Scientist: The target is the flagellar protein FliT from a Rhodocyclaceae bacterium: MNTLDDFEAMRGLSAGMLASARANDWERLTRLEHELANRRDALAAGPDHLAGLSRDECHRVGTIIREMQAHDHAIRQIVEPYLDSVRALLSRRARKRDLSRSYGAFAQSL

The starting design is a minibinder of 79 residues: MLREIFEAAEDFDTPRMRRIRRLKRELEEALEESGGDDPELIAKYERVELIAGIEAMRQILKNARERVDFYEELLRRSR

This is the structural model for those sequences.
């Protein structure tokens, strides 16, 4: 409803996502990411949501956006090494037991 | 726990995720027909679970990069 309220809700989801990544709570990370993506899509589909904001409200929204960008950067720094580790594990298991039939080709990102 | 991660990842409706779900379903059926005690089927099922988790994480990373770009555009327009 209120544009500032929408951004405050998005900030809460973004902060929760970072906390989840730090706690290795991948289930919660995934659920919160879906909700944040839904809110982003609703915002992108709507009209100019910033037009009716006061100067102080615009400043607050800018601060929230910068915080969410920092959260996304920090989440990537946590998730990328984890993803690399799991990929390495899958490569060792595939070579050892399976000659890269169905899921070996699959893991190579066909 | 792994099932819950995969179920949340089902909202990523991509061709790759559809293939993962299909393969998982086929392995589940094969395990039921074998009585759930075939070690090669169990190992393949566990690998498909890990692959599903990887794909979900890849989508999260992709979405994060896209959100940064989206937020930059919002800031530019609100200037």
């Amino acid at each position: 409803m209120n544009t500032l309220d929408d951004f405050e809700a998005m900030r809460g989801l973004s902060a929760g996502m970072l906390a989840s990544a730090r706690a290795n709570d991948w289930e919660r990370l995934t659920r919160l990411e879906h909700e944040l993506a839904n809110r982003r899509d609703a915002l992108a589909a709507g009209p100019d949501h910033l037009a009716g904001l006061s100067r102080d409200e615009c400043h607050r929204v800018g601060t929230i956006i910068r915080e969410m960008q920092a959260h996304d950067h920090a989440i990537r720094q946590i998730v990328e090494p984890y993803l690399d580790s799991v990929r390495a594990l899958l490569s060792r298991r595939a070579r050892k037991r399976d000659l890269s039939r169905s899921y070996g080709a699959f893991a190579q990102s066909l | 726990m792994l099932r819950e991660i995969f179920e949340a990842a089902e909202d990523f409706d991509t061709p790759r995720m559809r293939r993962i779900r299909r393969l998982k379903r086929e392995l589940e059926e094969a395990l039921e027909e074998s009585g759930g005690d075939d070690p090669e089927l169990i190992a393949k099922y566990e690998r498909v679970e890990l692959i599903a988790g990887i794909e979900a994480m890849r989508q999260i990373l992709k979405n994060a990069r896209e959100r940064v770009d989206f937020y930059e555009e919002l800031l530019r327009r609100s200037r």

Where do they meet?

Colleague: Mostly along the binder's third helix. Its early turns lie against target Leu83, Val86 and Leu90, its middle meets target Glu33 and Asp72, and its far end reaches target Phe7 and Ile65. The binder's first helix and the following loop sit by target Trp26 and Thr30. All structures and effects on binding here are computed, not measured.

Scientist: What does R16Q do to the binder?

Colleague: It is predicted to diminish binding. Binder Arg16, in the second helix, only grazes target Ser109 and Leu110, and the glutamine mutant cannot be placed reliably. Such faint contacts don't explain the loss. The starting sequence remains the working design, on which each swap is made.

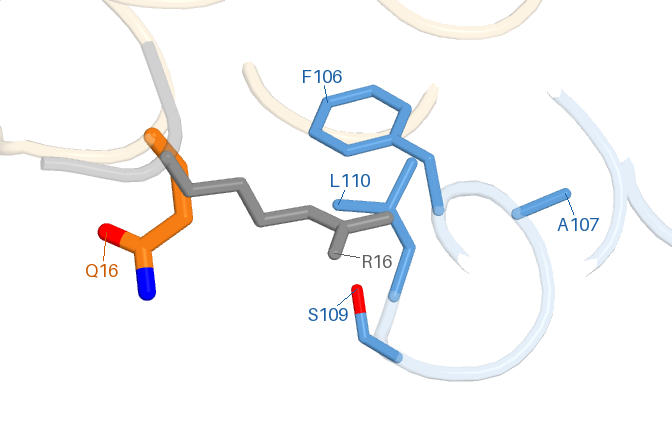
R16Q near target Phe106, Ser109 and Leu110, with the old side chain gray, the new one orange and target residues blue. Here and below, any dashes link polar atoms that lie close in one sampled model; the discussion ignores those that don't recur across predictions.

Scientist: And Y71H/L74I, in the third helix?

Colleague: That mutant is predicted to bind worse. Binder Tyr71 rests against target Met10, Ile65, Met68 and Gln69, and binder Leu74 against target Phe7 and Ile65. The mutant's placement is uncertain. A smaller, more polar ring and a differently branched side chain may cover this largely hydrophobic patch less well, but their effects can't be separated.

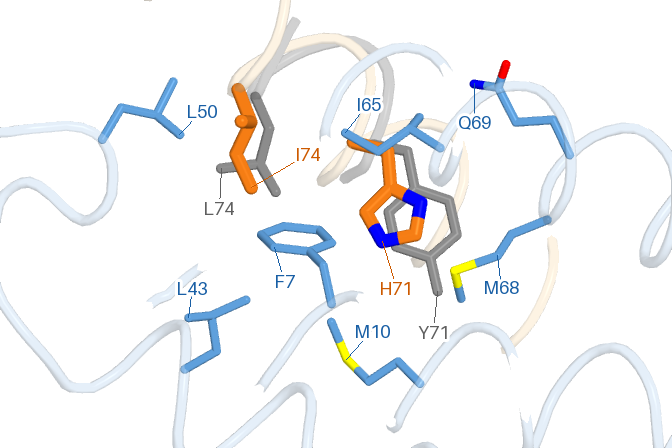
Y71H/L74I with target Phe7, Met10, Ile65, Met68 and Gln69.

Scientist: What about R65Y?

Colleague: Predicted affinity is about the same. In the third helix, binder Arg65 just brushes target Arg76 and Glu80. Tyrosine lies against that arginine and hydrogen-bonds to the glutamate, while contacts elsewhere come and go. The added interactions bring no net benefit, so the swap is left behind.

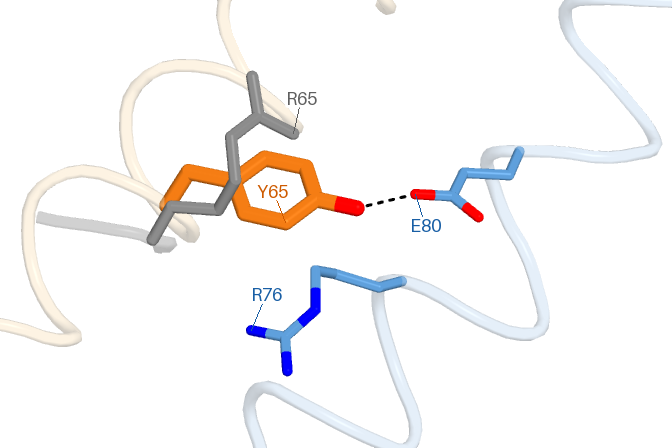
R65Y beside target Arg76 and Glu80.

Scientist: How does A43P fare?

Colleague: It is expected to reduce affinity. Binder Ala43 has no persistent contact with the target, and the mutant has no dependable bound structure. Proline lacks the backbone hydrogen used in helical bonding, so it may disturb the third helix, which carries most of the interface.

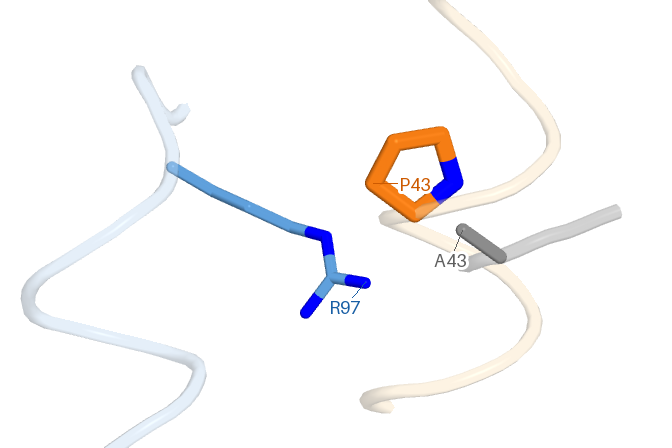
A43P with target Arg97.

Scientist: What happens with E66W?

Colleague: Predicted affinity decreases sharply. Binder Glu66, also in the third helix, only skims target Arg40, and it is unclear how the mutant would sit. Losing a negative charge near that arginine or adding a bulky ring could matter, but the contacts don't account for so large a drop.

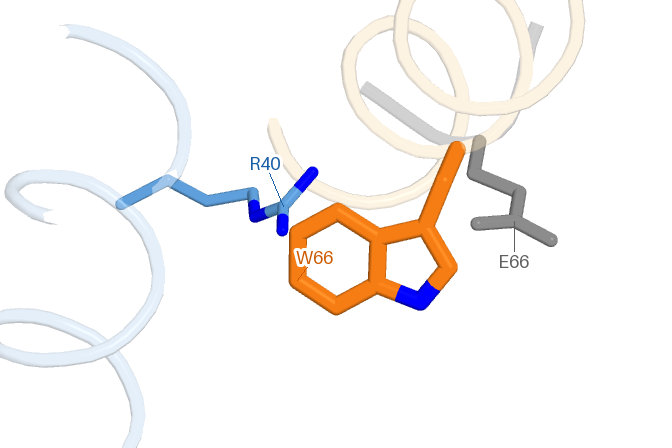
E66W beside target Arg40.

Scientist: And F12S?

Colleague: This swap is predicted to diminish binding. Binder Phe12, in the loop after the first helix, leans on target Thr30. No trustworthy arrangement emerges with serine. A small polar side chain plausibly can't replace the surface that the ring offers to the target or to the binder's own fold.

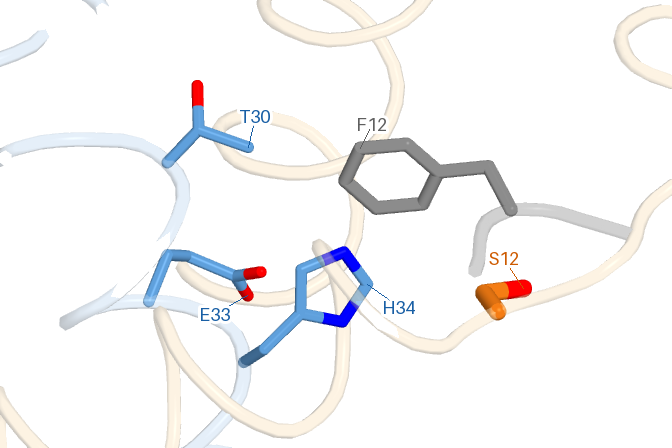
F12S overlaid on the working design's pose, with target Thr30, Glu33 and His34.

Scientist: What about F12L/F70W?

Colleague: The pair is predicted to bind worse. It changes both the loop ring against target Thr30 and a third-helix ring against target Arg40, Leu43 and Ala44. The new contacts are uncertain. Keeping both positions hydrophobic is apparently not enough, though either swap could be responsible.

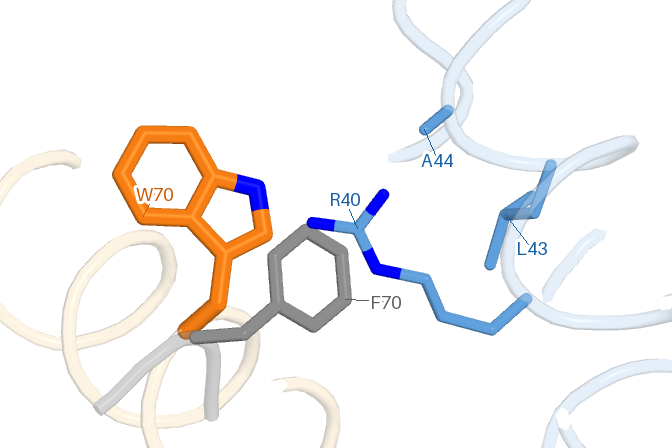
F70W with target Arg40, Leu43 and Ala44.

Scientist: What does S78F do?

Colleague: It is predicted to boost binding. At the end of the third helix, binder Ser78 hardly reaches target Leu50, whereas phenylalanine nestles against target Leu50, Cys58, Val61 and Ile65. Some contacts shift farther up the helix, but the likely gain comes from burying a hydrophobic patch that serine leaves uncovered. This mutant becomes the working design.

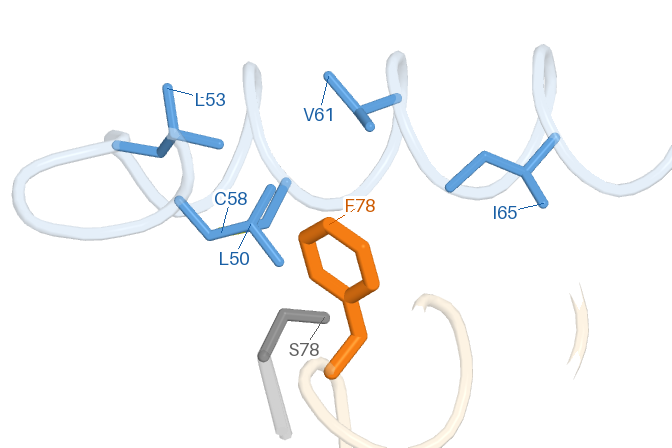
S78F among target Leu50, Cys58, Val61 and Ile65.

Scientist: On that background, how does I5L/R47E do?

Colleague: Predicted affinity increases. Binder position 5, in the first helix, touches target Trp26 with either side chain. In the third helix, binder Arg47 puts a positive charge near target Arg97. Glutamate keeps the contact with target Leu90 and forms salt bridges with target Arg93 and Arg97. Turning repulsion into attraction is a plausible explanation, but neither swap appears alone, so the credit stays with the pair. Both are carried forward.

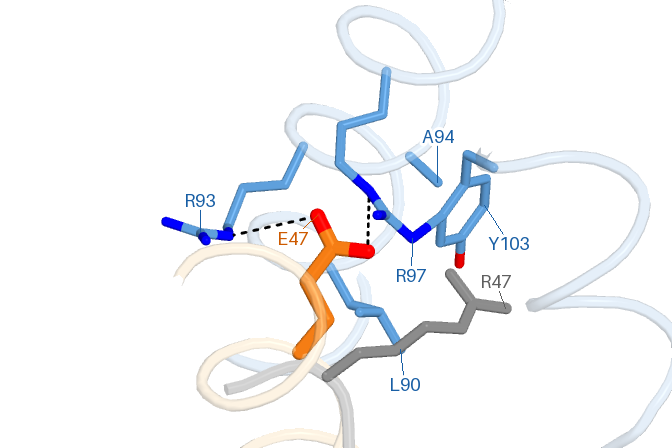
R47E with target Leu90, Arg93 and Arg97.

Scientist: And R67Y/F78L?

Colleague: That mutant is predicted to bind far worse. Binder Arg67, midway along the third helix, forms salt bridges with target Glu33 and Asp72. Tyrosine gives up both, lying instead against target Arg40 and hydrogen-bonding to target Asp41. Binder Leu78 retains target Leu50, Cys58 and Val61 but loses Ile65. Lost charge pairing and thinner hydrophobic coverage may both contribute, and neither swap is kept.

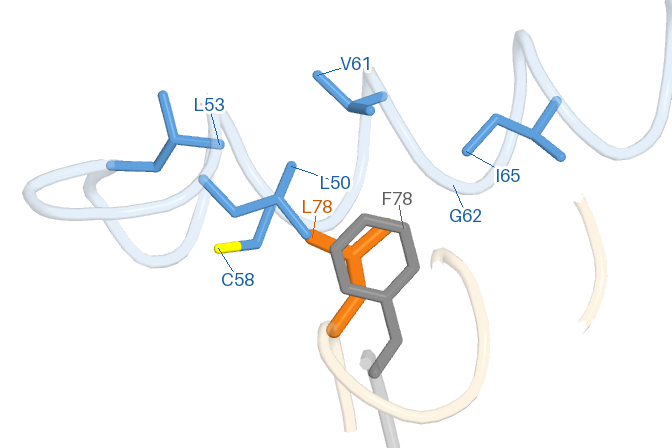
F78L among target Leu50, Cys58, Val61 and Ile65.

Scientist: What comes of E7R?

Colleague: Predicted binding is essentially unchanged. Binder Glu7, in the first helix, sits near the similarly charged target Glu27. Arginine removes that pairing and rests against the glutamate, though without a salt bridge. Perhaps water screens the charges at this edge of the site. The working design keeps Glu7.

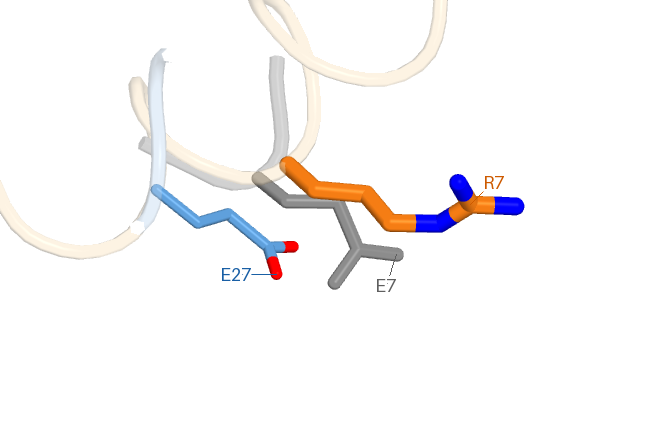
E7R beside target Glu27.

Scientist: And D11Y, one turn along?

Colleague: It is expected to leave affinity about where it is. Binder Asp11 makes only glancing contact with target Thr30. Tyrosine lies against target Glu27 and Thr30 and hydrogen-bonds to the former, but binder Leu5 loses its contact with target Trp26. Gains and losses may cancel, and the swap isn't adopted.

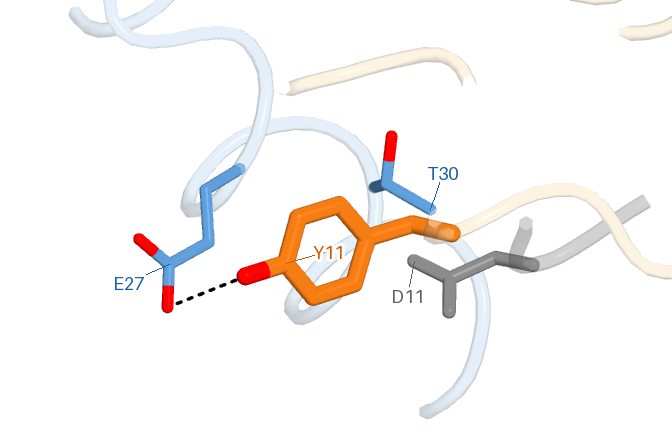
D11Y with target Glu27 and Thr30.

Scientist: What about R58P?

Colleague: It is predicted to diminish binding greatly. Binder Arg58 lies near target Arg87, so removing its positive charge might seem helpful, yet the mutant has no convincing bound arrangement. Proline in the middle of the third helix probably distorts it, outweighing any relief from repulsion.

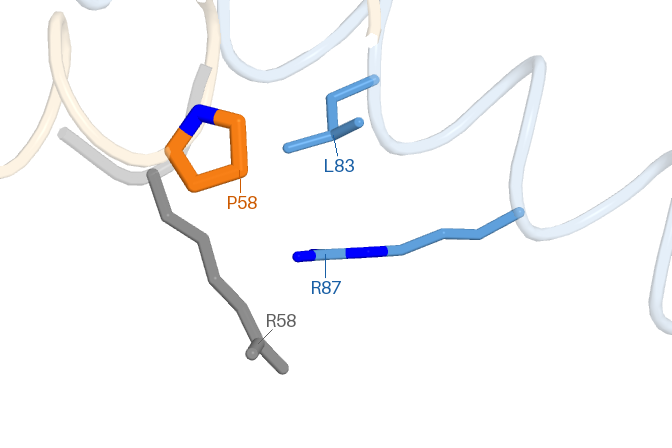
R58P with target Leu83 and Arg87.

Scientist: How does E4S turn out?

Colleague: It is expected to enhance affinity. Binder Glu4, early in the first helix, scarcely meets target Asn24 and Trp26. Serine hydrogen-bonds to the backbone of target Trp26 and Glu27. The benefit could come from those bonds, or from removing a long acidic side chain near target Asp25 and Glu27. Ser4 joins the working design.

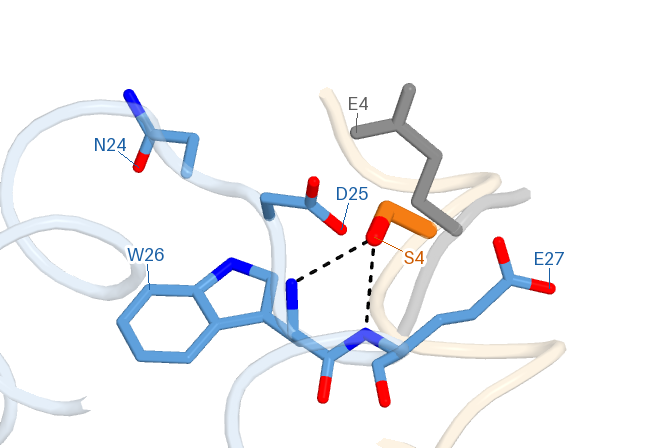
E4S with target Asn24, Asp25, Trp26 and Glu27.

Scientist: And L75F?

Colleague: Predicted affinity holds about level. Near the end of the third helix, leucine and phenylalanine both lie against target Gly62, Ile65 and Arg66. Binder Glu72 gains a salt bridge with target Arg66, while binder Arg77 loses one with target Asp48. Leucine seems to cover this spot adequately, and it stays.

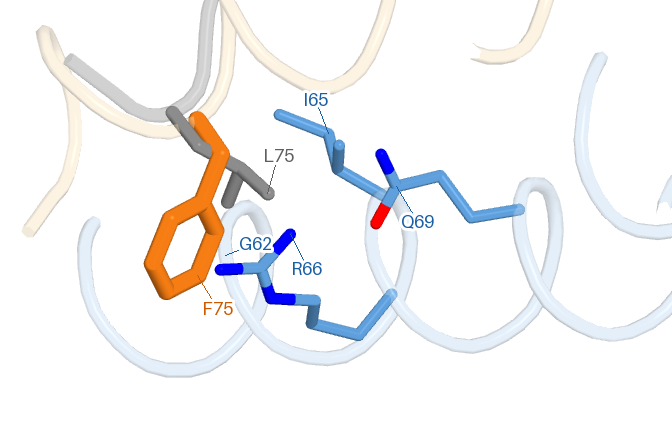
L75F with target Gly62, Ile65 and Arg66.

Scientist: What does S4R do?

Colleague: Predicted affinity decreases. Binder Ser4's hydrogen bonds to the backbone of target Trp26 and Glu27 give way to one with the backbone of target Asn24 and a salt bridge with target Asp25. Binder Phe12 also loses touch with target Thr30. The long side chain may shift this end of the binder at a cost the salt bridge can't repay, so serine remains.

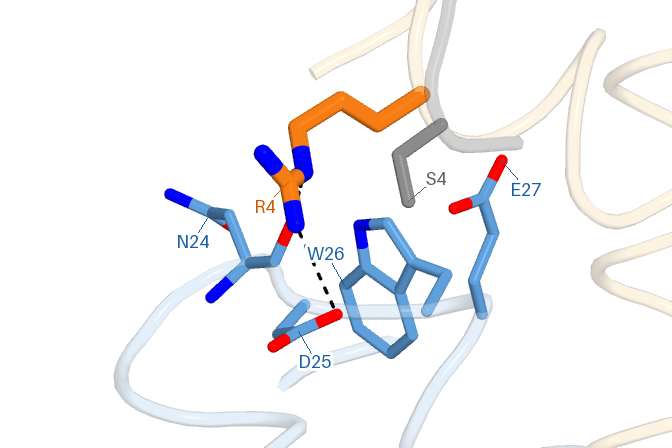
S4R with target Asn24, Asp25, Trp26 and Glu27.

Scientist: What about M57L?

Colleague: This mutant is predicted to bind better. In the third helix, binder Met57 contacts target Val79, Tyr82, Leu83 and Val86. Leucine trades target Val86 for Trp26 and keeps the rest, while binder Arg58 settles against target Leu83. Leucine is branched, less flexible and comfortable in a helix, so it may fit this hydrophobic hollow more snugly. The swap is carried forward.

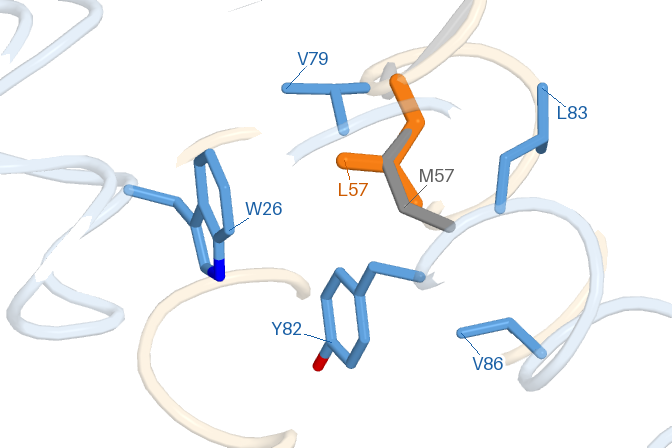
M57L among target Trp26, Val79, Tyr82, Leu83 and Val86.

Scientist: And S4A?

Colleague: It is predicted to bind about equally well. Alanine loses serine's hydrogen bonds to the target backbone and only brushes target Asn24, Trp26 and Glu27. That suggests the bonds matter little. With glutamate and arginine both faring worse than serine, small size looks like the useful property at binder position 4. The working design retains serine.

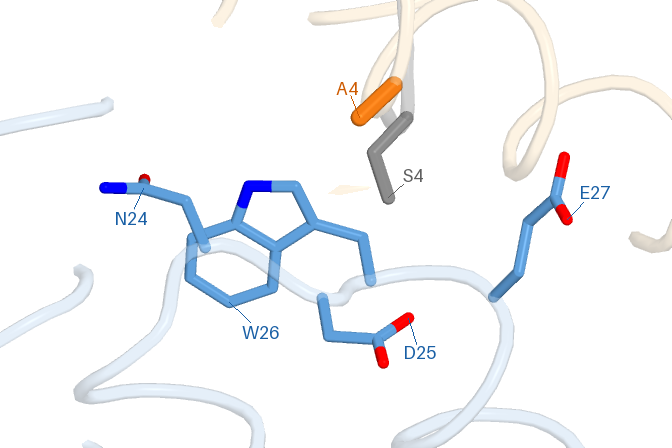
S4A with target Asn24, Asp25, Trp26 and Glu27.

Scientist: How does L74R fare?

Colleague: Predicted affinity hardly moves. Binder Leu74 rests on target Phe7 and Ile65, while arginine merely grazes the latter. New contacts from binder Val68 to target Gln69 and from binder Phe78 to target Gly62 may compensate. Leucine stays, though it appears dispensable in this background.

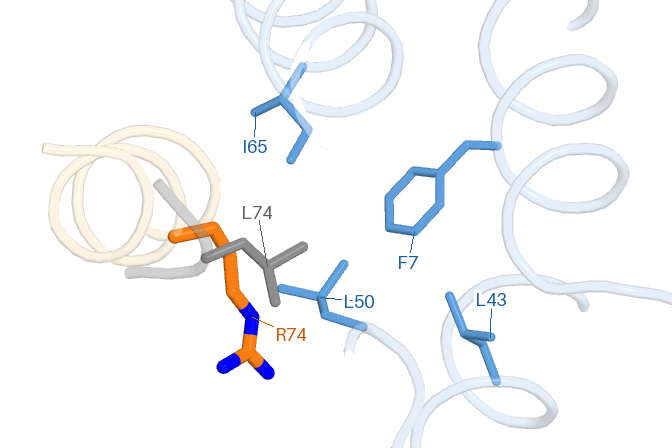
L74R with target Phe7, Leu43, Leu50 and Ile65.

Scientist: Which design comes out best overall?

Colleague: The one carrying E4S/I5L/R47E/M57L/S78F. It is predicted to bind far better than the start, and its interface is modelled with confidence. Its sequence is: MLRSLFEAAEDFDTPRMRRIRRLKRELEEALEESGGDDPELIAKYEEVELIAGIEALRQILKNARERVDFYEELLRRFR

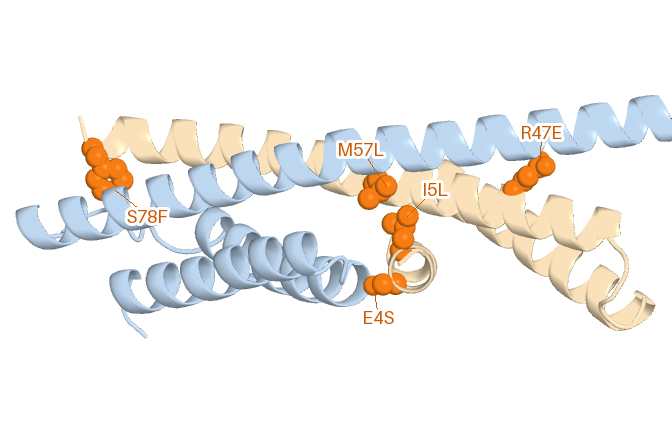
The whole final complex, with the target pale blue, the binder pale orange and the side chains that differ from the start as orange spheres.

Scientist: So what does this target want from a binder?

Colleague: The predictions favor a long, unbroken helix with hydrophobic side chains over two patches. Binder Leu50, Ile54, Leu57 and Leu61 cover the target's stretch from Val79 to Leu90, with leucine preferred to methionine at 57. Binder Tyr71, Leu75 and Phe78 surround target Ile65, with a large nonpolar ring preferred to serine at 78.

They also favor complementary charges: binder Arg67 between target Glu33 and Asp72, and binder Glu46 and Glu47 facing target Arg93 and Arg97, although the swaps at 47 and 67 come only in pairs. Beside target Trp26, they favor a small residue at binder position 4, with Leu5 against the target's ring and binder Phe12 retained on target Thr30.

The changes to avoid are proline in the third helix, tryptophan at binder position 66, glutamine at 16, serine at 12 and long charged side chains at 4. Extra aromatic rings at binder positions 11, 65 and 75 bring no predicted gain, even where they add contacts.